Substitutions in a nanobody against a Desulfovibrio PilZ domain protein

The target is a PilZ domain-containing protein from Desulfovibrio.

Target sequence: MPNRRKRSRVFGAYEGMLEVRGVPWPVRTRDISLKGALIVASPAPPLKERCVLSIPLADDVLLRMEGIIVRVGQSDIAMDFTAMDEETYGHLARLVRLRAENADAIDREELSEPFA

Starting nanobody, numbered sequentially rather than by an antibody scheme: QVQLQESGGGLVQAGGSLRLSCAASGRTSSIKAMGWFRQAPGKEREFVAAIWLIFNLTKYVDSVKGRFTISRDNSKNTVYLEMNSLKPEDTAVYYCGASRSLLSITQDPDEIDYWGQGTQVTVSS

Predicted structure:
Amino acid sequence: MPNRRKRSRVFGAYEGMLEVRGVPWPVRTRDISLKGALIVASPAPPLKERCVLSIPLADDVLLRMEGIIVRVGQSDIAMDFTAMDEETYGHLARLVRLRAENADAIDREELSEPFA
Amino acid sequence: QVQLQESGGGLVQAGGSLRLSCAASGRTSSIKAMGWFRQAPGKEREFVAAIWLIFNLTKYVDSVKGRFTISRDNSKNTVYLEMNSLKPEDTAVYYCGASRSLLSITQDPDEIDYWGQGTQVTVSS
């Protein structure tokens, strides 16, 4: 009954740039999926603002996700993605899949040690 | 590792200009941001300006906005600080910093990965 692995968002701290009204802010993600991101930001940008999240990856790959701020918490914000090109989507999908596979591998190692 | 070498410091009269350079060498491919900091005697090192190499974006401390300009060459291995309309309160040792993080260059000097040895800027009244 390992249904938690099927619903997991990929957890990871990716550094990036969040642009709101033309003002760039270096940020770190707390969580990222194909539909959005939780972003560590202080001070928080305004709720309902349109924004662009850019994440540089290895080999000169730059993810670019347009979106909107849908929740502002004490130390993080939630951004829903509204647009990205096919190249960004492909890289993001691969990233999400790889992080999910790594999380499953880590969980199995932890469980096997206590139950061995 | 990365080595940083500053140059261009000196003595200048108030209202004058200087151009600082910071050349990075070594394994520079992991550097995401570079910046300038300054330290006056008896004070802590303070942020002056930063440039994010991938995004070609810049930020400045409020006290130098409109007077200082950070830029880079096309190689991304050399960063400049054009300092105009210099004031006596700009007198300090200026340090180049380089970071493998997008966040640390403006937030925490203790998390900067590489520092140069500094170049003295003295602005006489």

All structures and outcomes here are computed predictions, with no experiment behind them.

Candidate 1. F to Y at position 55, in CDR2: probably a wash on this target. The binder's F55 lies against target M17, S54, P56 and L62. Tyrosine adds a hydrogen bond to the S54 backbone but gives up P56, and binder L103 loses touch with target R28. The gain and losses may cancel, and F55 stays.

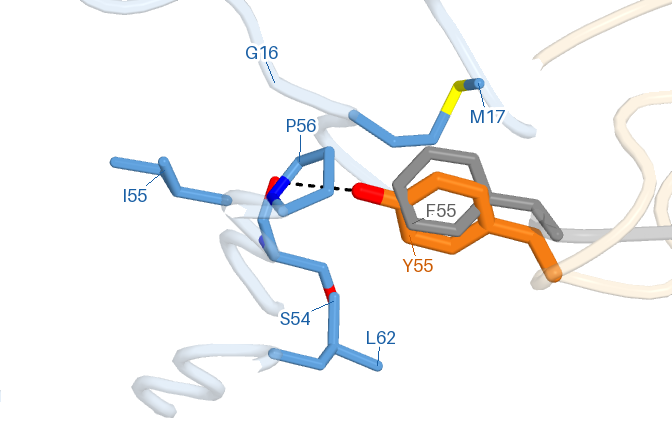
F to Y at position 55 near target M17, S54, P56 and L62, with the old side chain gray, the new one orange and target residues blue. Throughout, dashed lines are the polar contacts of just the one model drawn; the text goes by what most predictions agree on, which may be fewer bonds.

Candidate 2. If I to A at position 54 is engineered into CDR2, the target is predicted to find the binder an essentially unchanged partner. Isoleucine rests on target P56, whereas alanine only grazes P56 and L62. That packing apparently contributes little, but with nothing gained, I54 is kept.

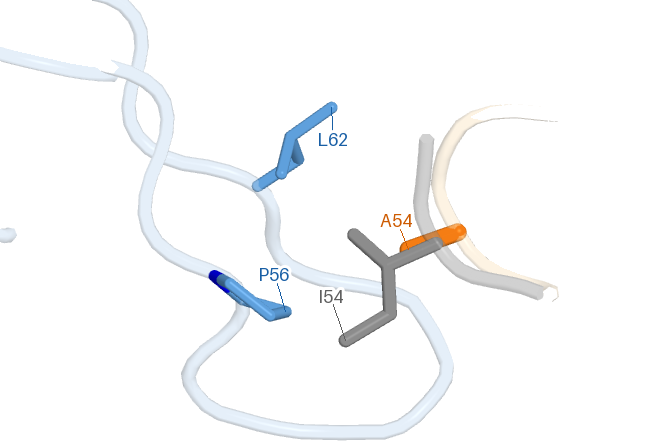
I to A at position 54 beside target P56 and L62, with the old binder overlaid on the new pose.

Candidate 3. Modeling suggests that, with L to K at position 102 in CDR3, the binder loses much of its affinity. L102 nestles against target E15, G16 and P56, and its backbone hydrogen-bonds to E15. Lysine might seem a natural partner for that glutamate, but no reliable pose emerges. The spot probably needs nonpolar packing more than a charge.

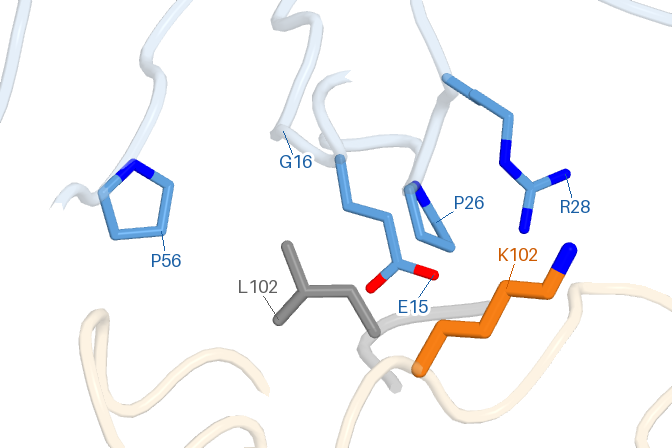
L to K at position 102, overlaid on the earlier pose near target E15, G16 and P56.

Candidate 4. Checked in silico, L to N at position 102 looks like a major downgrade. Asparagine is close to leucine in size and uncharged, yet the model again cannot place the binder with confidence. This suggests that the trouble is polarity where leucine covers target G16 and P56, so L102 stays.

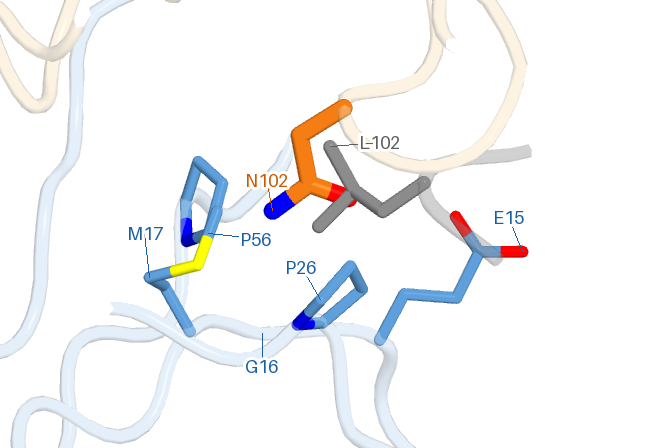
L to N at position 102, with target E15, G16, M17, P26 and P56.

Candidate 5. For L to V at position 57, in CDR2, the prediction is favorable. Leucine touches target M17 and P24, while the shorter valine touches only P24. Losing a contact does not explain a gain, though a compact side chain may sit more comfortably here. V57 enters the working design.

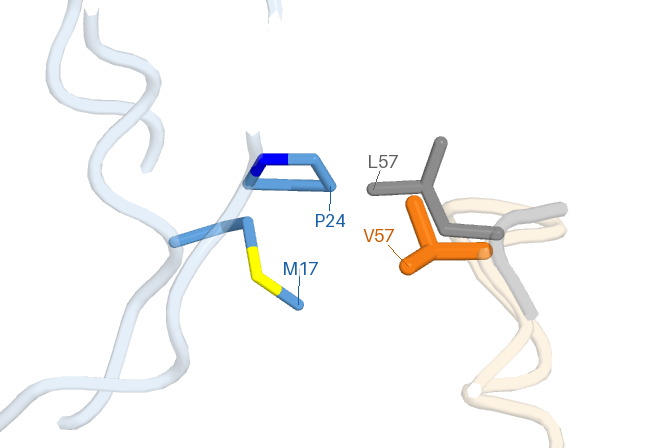
L to V at position 57, next to target M17 and P24.

Candidate 6. As a result of L to V at position 103, in CDR3, predicted affinity increases. Leucine spreads across target E15, P26, V27 and R28, whereas valine concentrates on P26 and V27. A smaller hydrophobe plausibly suits this nonpolar stretch of strand without crowding the charged residues beside it. The working design now carries V57 and V103.

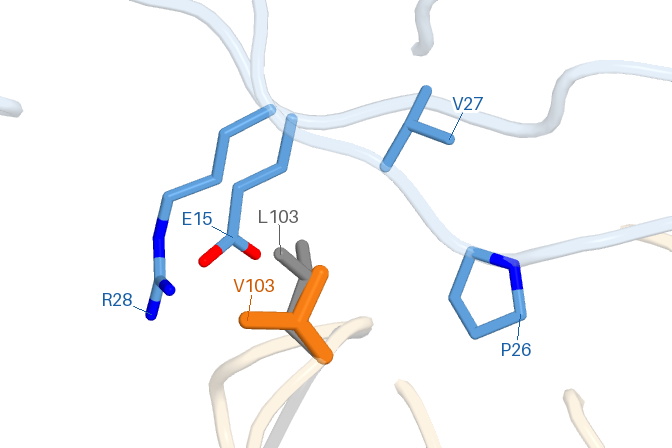
L to V at position 103 near target E15, P26, V27 and R28, with the old binder overlaid on the new pose.

Candidate 7. F to Y at position 55 together with S to Y at position 101: probably a severe impairment. Y55 keeps the phenylalanine's contacts and hydrogen-bonds to the backbone of target M17 and S54, and the binder's V103 backbone gains a hydrogen bond to target E15. In CDR3, however, Y101 merely leans on E15, where serine made a hydrogen bond. Since Y55 alone was neutral on the starting design, Y101 is the likelier cause, though it is not tested separately. Neither is kept.

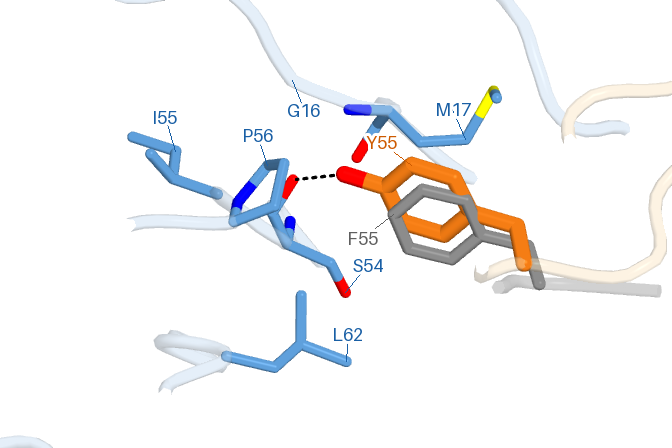
F to Y at position 55, with target M17, S54, P56 and L62.

Candidate 8. If Q to W at position 107 goes into CDR3, the target is expected to find the binder a far looser partner. In the working design, Q107 hydrogen-bonds to the backbone of target P26. Tryptophan yields no trustworthy pose, perhaps because its bulky ring cannot reproduce that bond in the space available. Q107 remains.

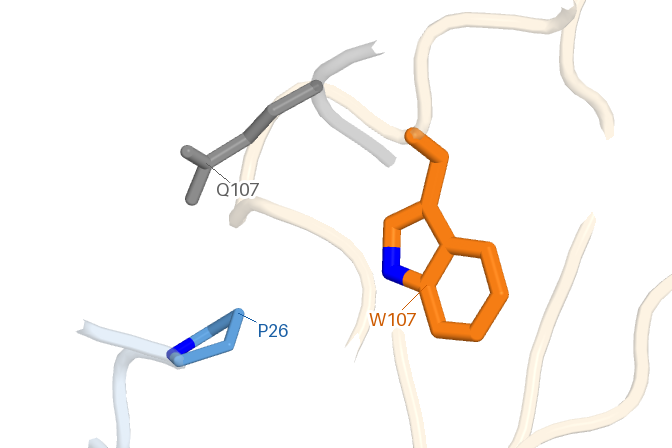
Q to W at position 107, overlaid on the earlier pose beside target P26.

Candidate 9. Modeling suggests that W to Y at position 52, in CDR2, costs the binder affinity. Both rings lie against target M17 and P26, so the partners are unchanged. The broader indole presumably covers this nonpolar patch more fully, and W52 is retained.

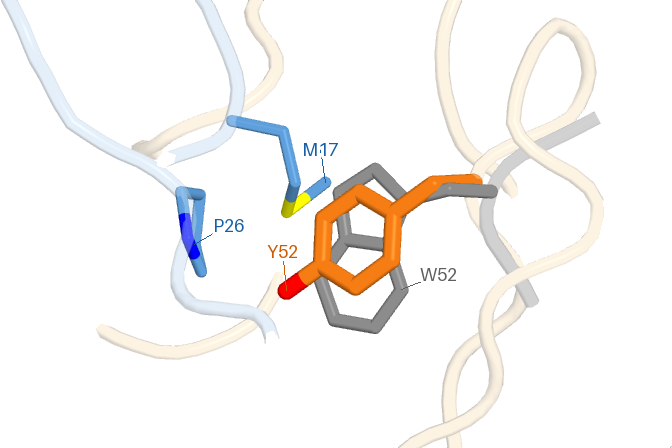
W to Y at position 52, against target M17 and P26.

Candidate 10. Checked computationally, S to R at position 101 looks like a steep downgrade. Arginine replaces serine's hydrogen bond to target E15 with a salt bridge and some packing, but it also brings positive charge close to target R28. Repulsion may contribute, although the drop with tyrosine in candidate 7 suggests that size matters too. The serine stays.

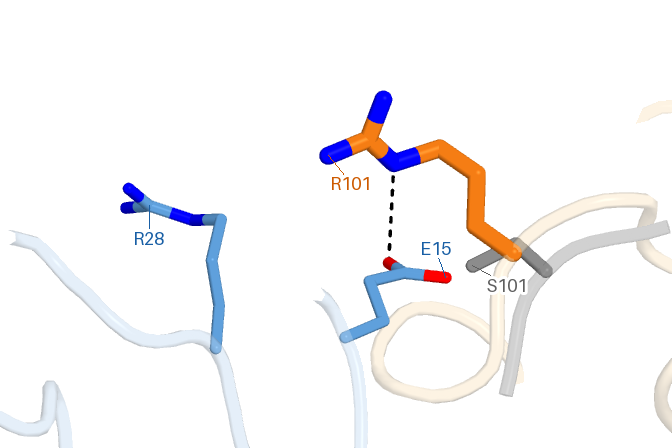
S to R at position 101, with target E15 and R28.

Candidate 11. For E to A at position 111, in CDR3, the prediction is no real effect. Neither side chain makes a lasting contact with the target, so the negative charge seems dispensable. The working design is unchanged.

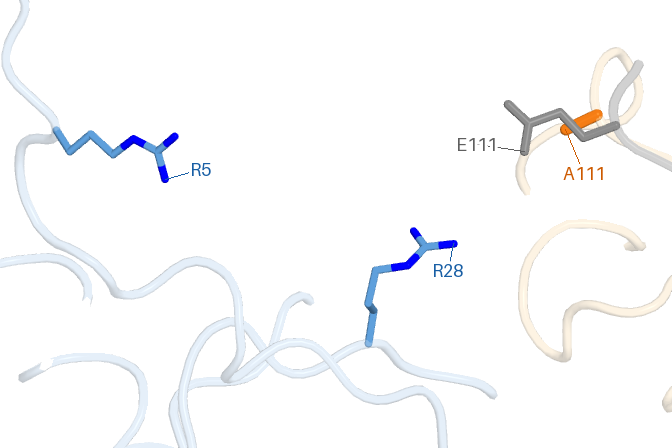
E to A at position 111, with target R5 and R28.

Candidate 12. As a result of S to D at position 104, in CDR3, computed affinity falls sharply. Serine has no persistent target contact, yet aspartate leaves the binder without a dependable pose. The contacts cannot explain this; a larger, charged residue may disturb the loop that presents the binder's L102 and V103. S104 is kept.

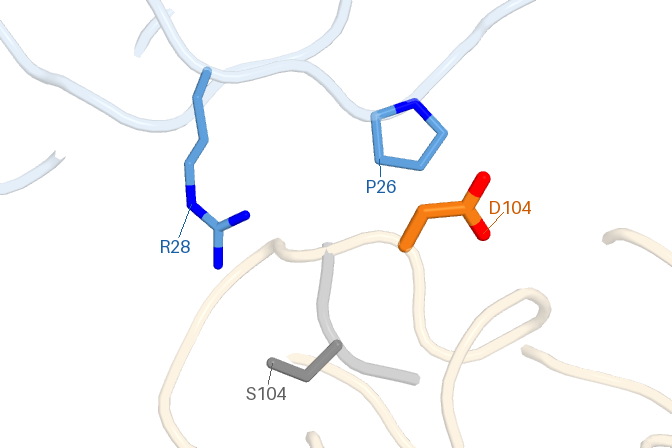
S to D at position 104, overlaid on the earlier pose near target P26 and R28.

Candidate 13. W to L at position 52: a probable impairment. Leucine still reaches target M17 and P26, while binder V57 picks up M17 and binder S101 gains a hydrogen bond to target R28. These additions evidently do not compensate. As with tyrosine, a smaller side chain seems a poorer cover for this patch, so W52 stays.

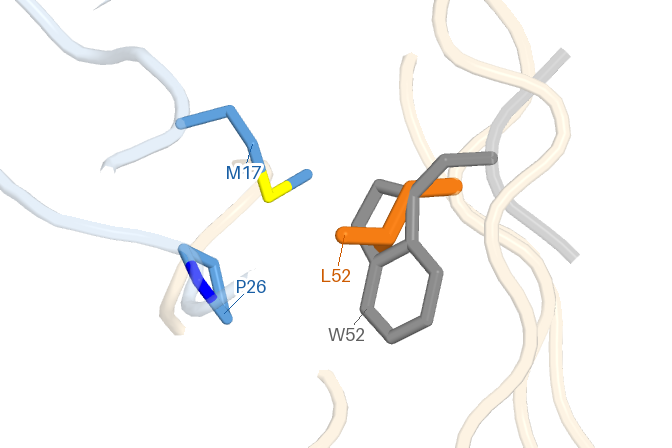
W to L at position 52, against target M17 and P26.

Candidate 14. If S to P at position 101 is built in, the target is predicted to find the binder a much weaker partner. Proline has no hydroxyl to offer target E15 and also constrains the backbone, and no convincing pose results. Avoiding a long side chain is apparently not enough here, and the substitution is dropped.

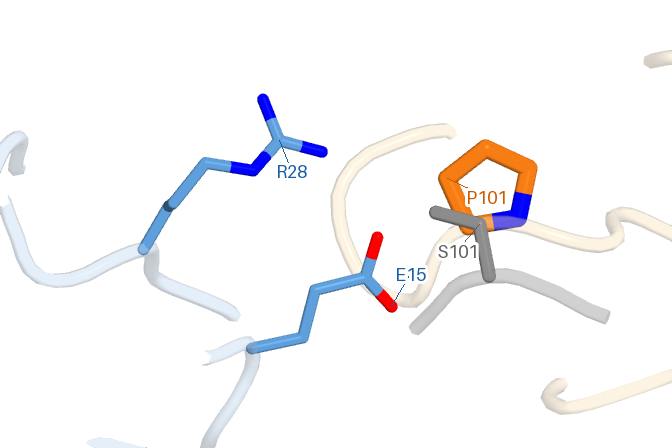
S to P at position 101, near target E15 and R28.

Candidate 15. Modeling suggests that, with S to M at position 101 and S to K at position 104, the binder loses a great deal of affinity. The serine hydroxyl that bonds to target E15 is gone, position 104 had no stable contact to lose, and the pose becomes uncertain. Both positions have proved sensitive alone, so the blame cannot be assigned. Both serines remain.

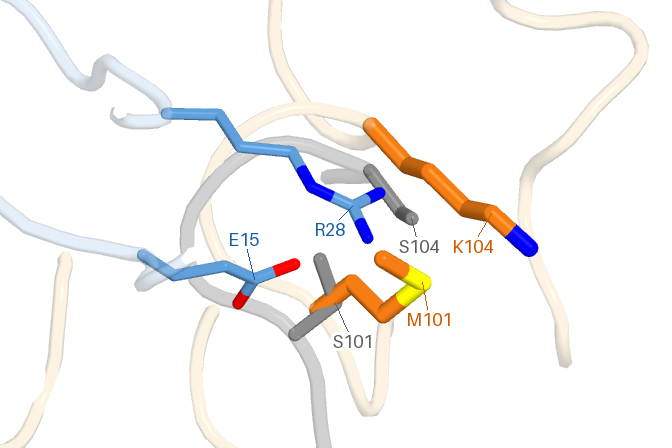
S to M at position 101 and S to K at position 104, with target E15 and R28.

Candidate 16. Checked in silico, S to K at position 101 plus L to Q at position 102 looks like a heavy downgrade, with no credible pose. The pair removes both the hydroxyl that engages target E15 and the leucine covering G16 and P56. Either loss could suffice, judging by the earlier substitutions, and neither change is adopted.

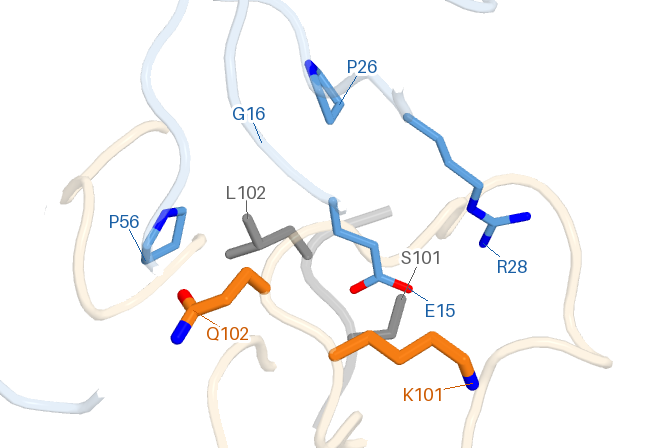
S to K at position 101 and L to Q at position 102, near target E15, G16, R28 and P56.

Candidate 17. For T to L at position 106 with E to K at position 111, both in CDR3, the prediction is favorable. Threonine only brushes target P26, whereas leucine settles against W25 and P26, and binder K59 now also lies against W25. Position 111 still has no regular target contact. The added hydrophobic packing is the likelier explanation, but neither substitution is isolated, so a charge effect from K111 remains possible. Both join the working design.

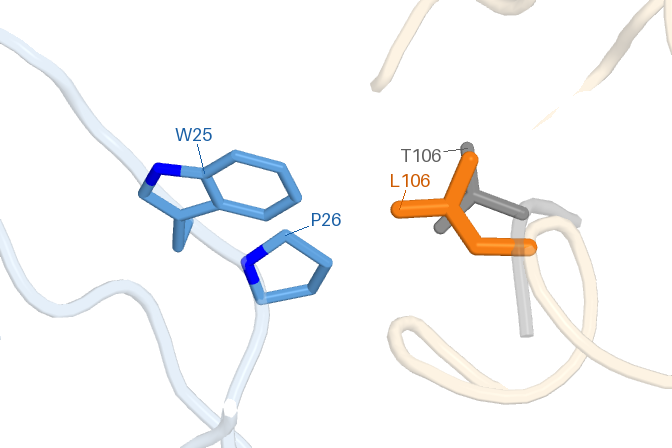
T to L at position 106, beside target W25 and P26.

Candidate 18. After N to G at position 56, in CDR2, predicted affinity holds. Neither residue engages the target consistently, and any added loop flexibility makes no evident difference. N56 stays.

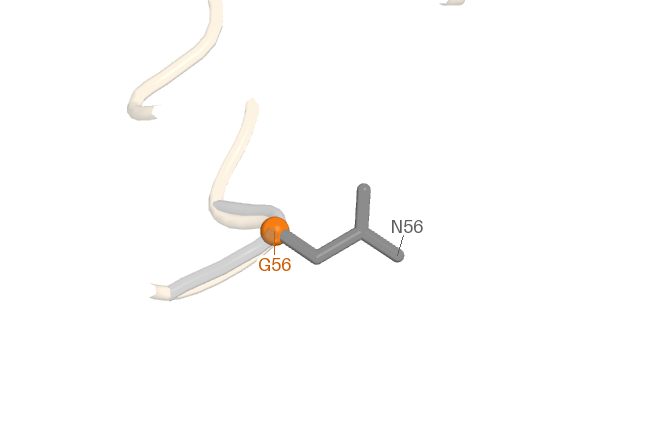
N to G at position 56, with no target residue close enough to be drawn.

The best design overall is candidate 17, which carries V57, V103, L106 and K111. It is predicted to bind far better than the starting nanobody, with a confidently modeled interface.

Final sequence: QVQLQESGGGLVQAGGSLRLSCAASGRTSSIKAMGWFRQAPGKEREFVAAIWLIFNVTKYVDSVKGRFTISRDNSKNTVYLEMNSLKPEDTAVYYCGASRSLVSILQDPDKIDYWGQGTQVTVSS

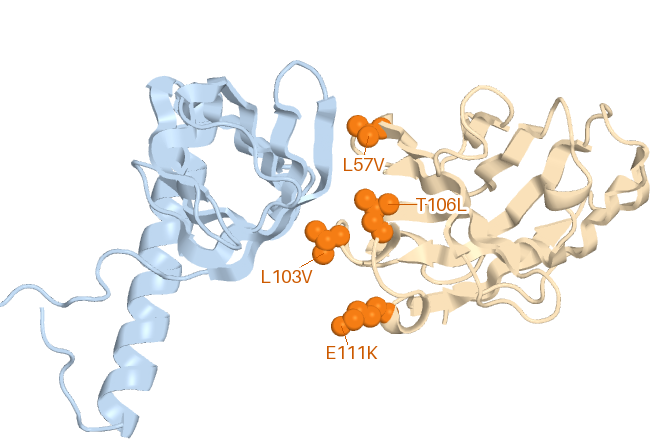
The final complex, with the target pale blue, the binder pale orange and the side chains that differ from the start as orange spheres.

The predictions favor a binder that covers the target's strands with well-sized hydrophobic side chains and a few precise hydrogen bonds. In CDR2, that means the large W52 over target M17 and P26, an aromatic at position 55 against M17, S54, P56 and L62, and a compact V57 on P24. Binder K59 hydrogen-bonds to the target's P24 backbone and lies against W25, though it is never varied.

In CDR3, the models favor the small S101 hydroxyl bonding to target E15, nonpolar L102 over G16 and P56, and the short V103 on P26 and V27. L106 on target W25 and P26 appears useful, with the caveat that it arrives alongside K111. Binder positions 54, 56 and 111 look tolerant of the substitutions tried.

The changes to avoid, by these predictions, are shrinking W52, replacing S101, putting a polar residue at position 102, adding charge at position 104 and placing tryptophan at position 107. Target E15 may look like an invitation for a salt bridge, but every candidate with lysine or arginine at binder position 101 or 102 is predicted to bind far worse.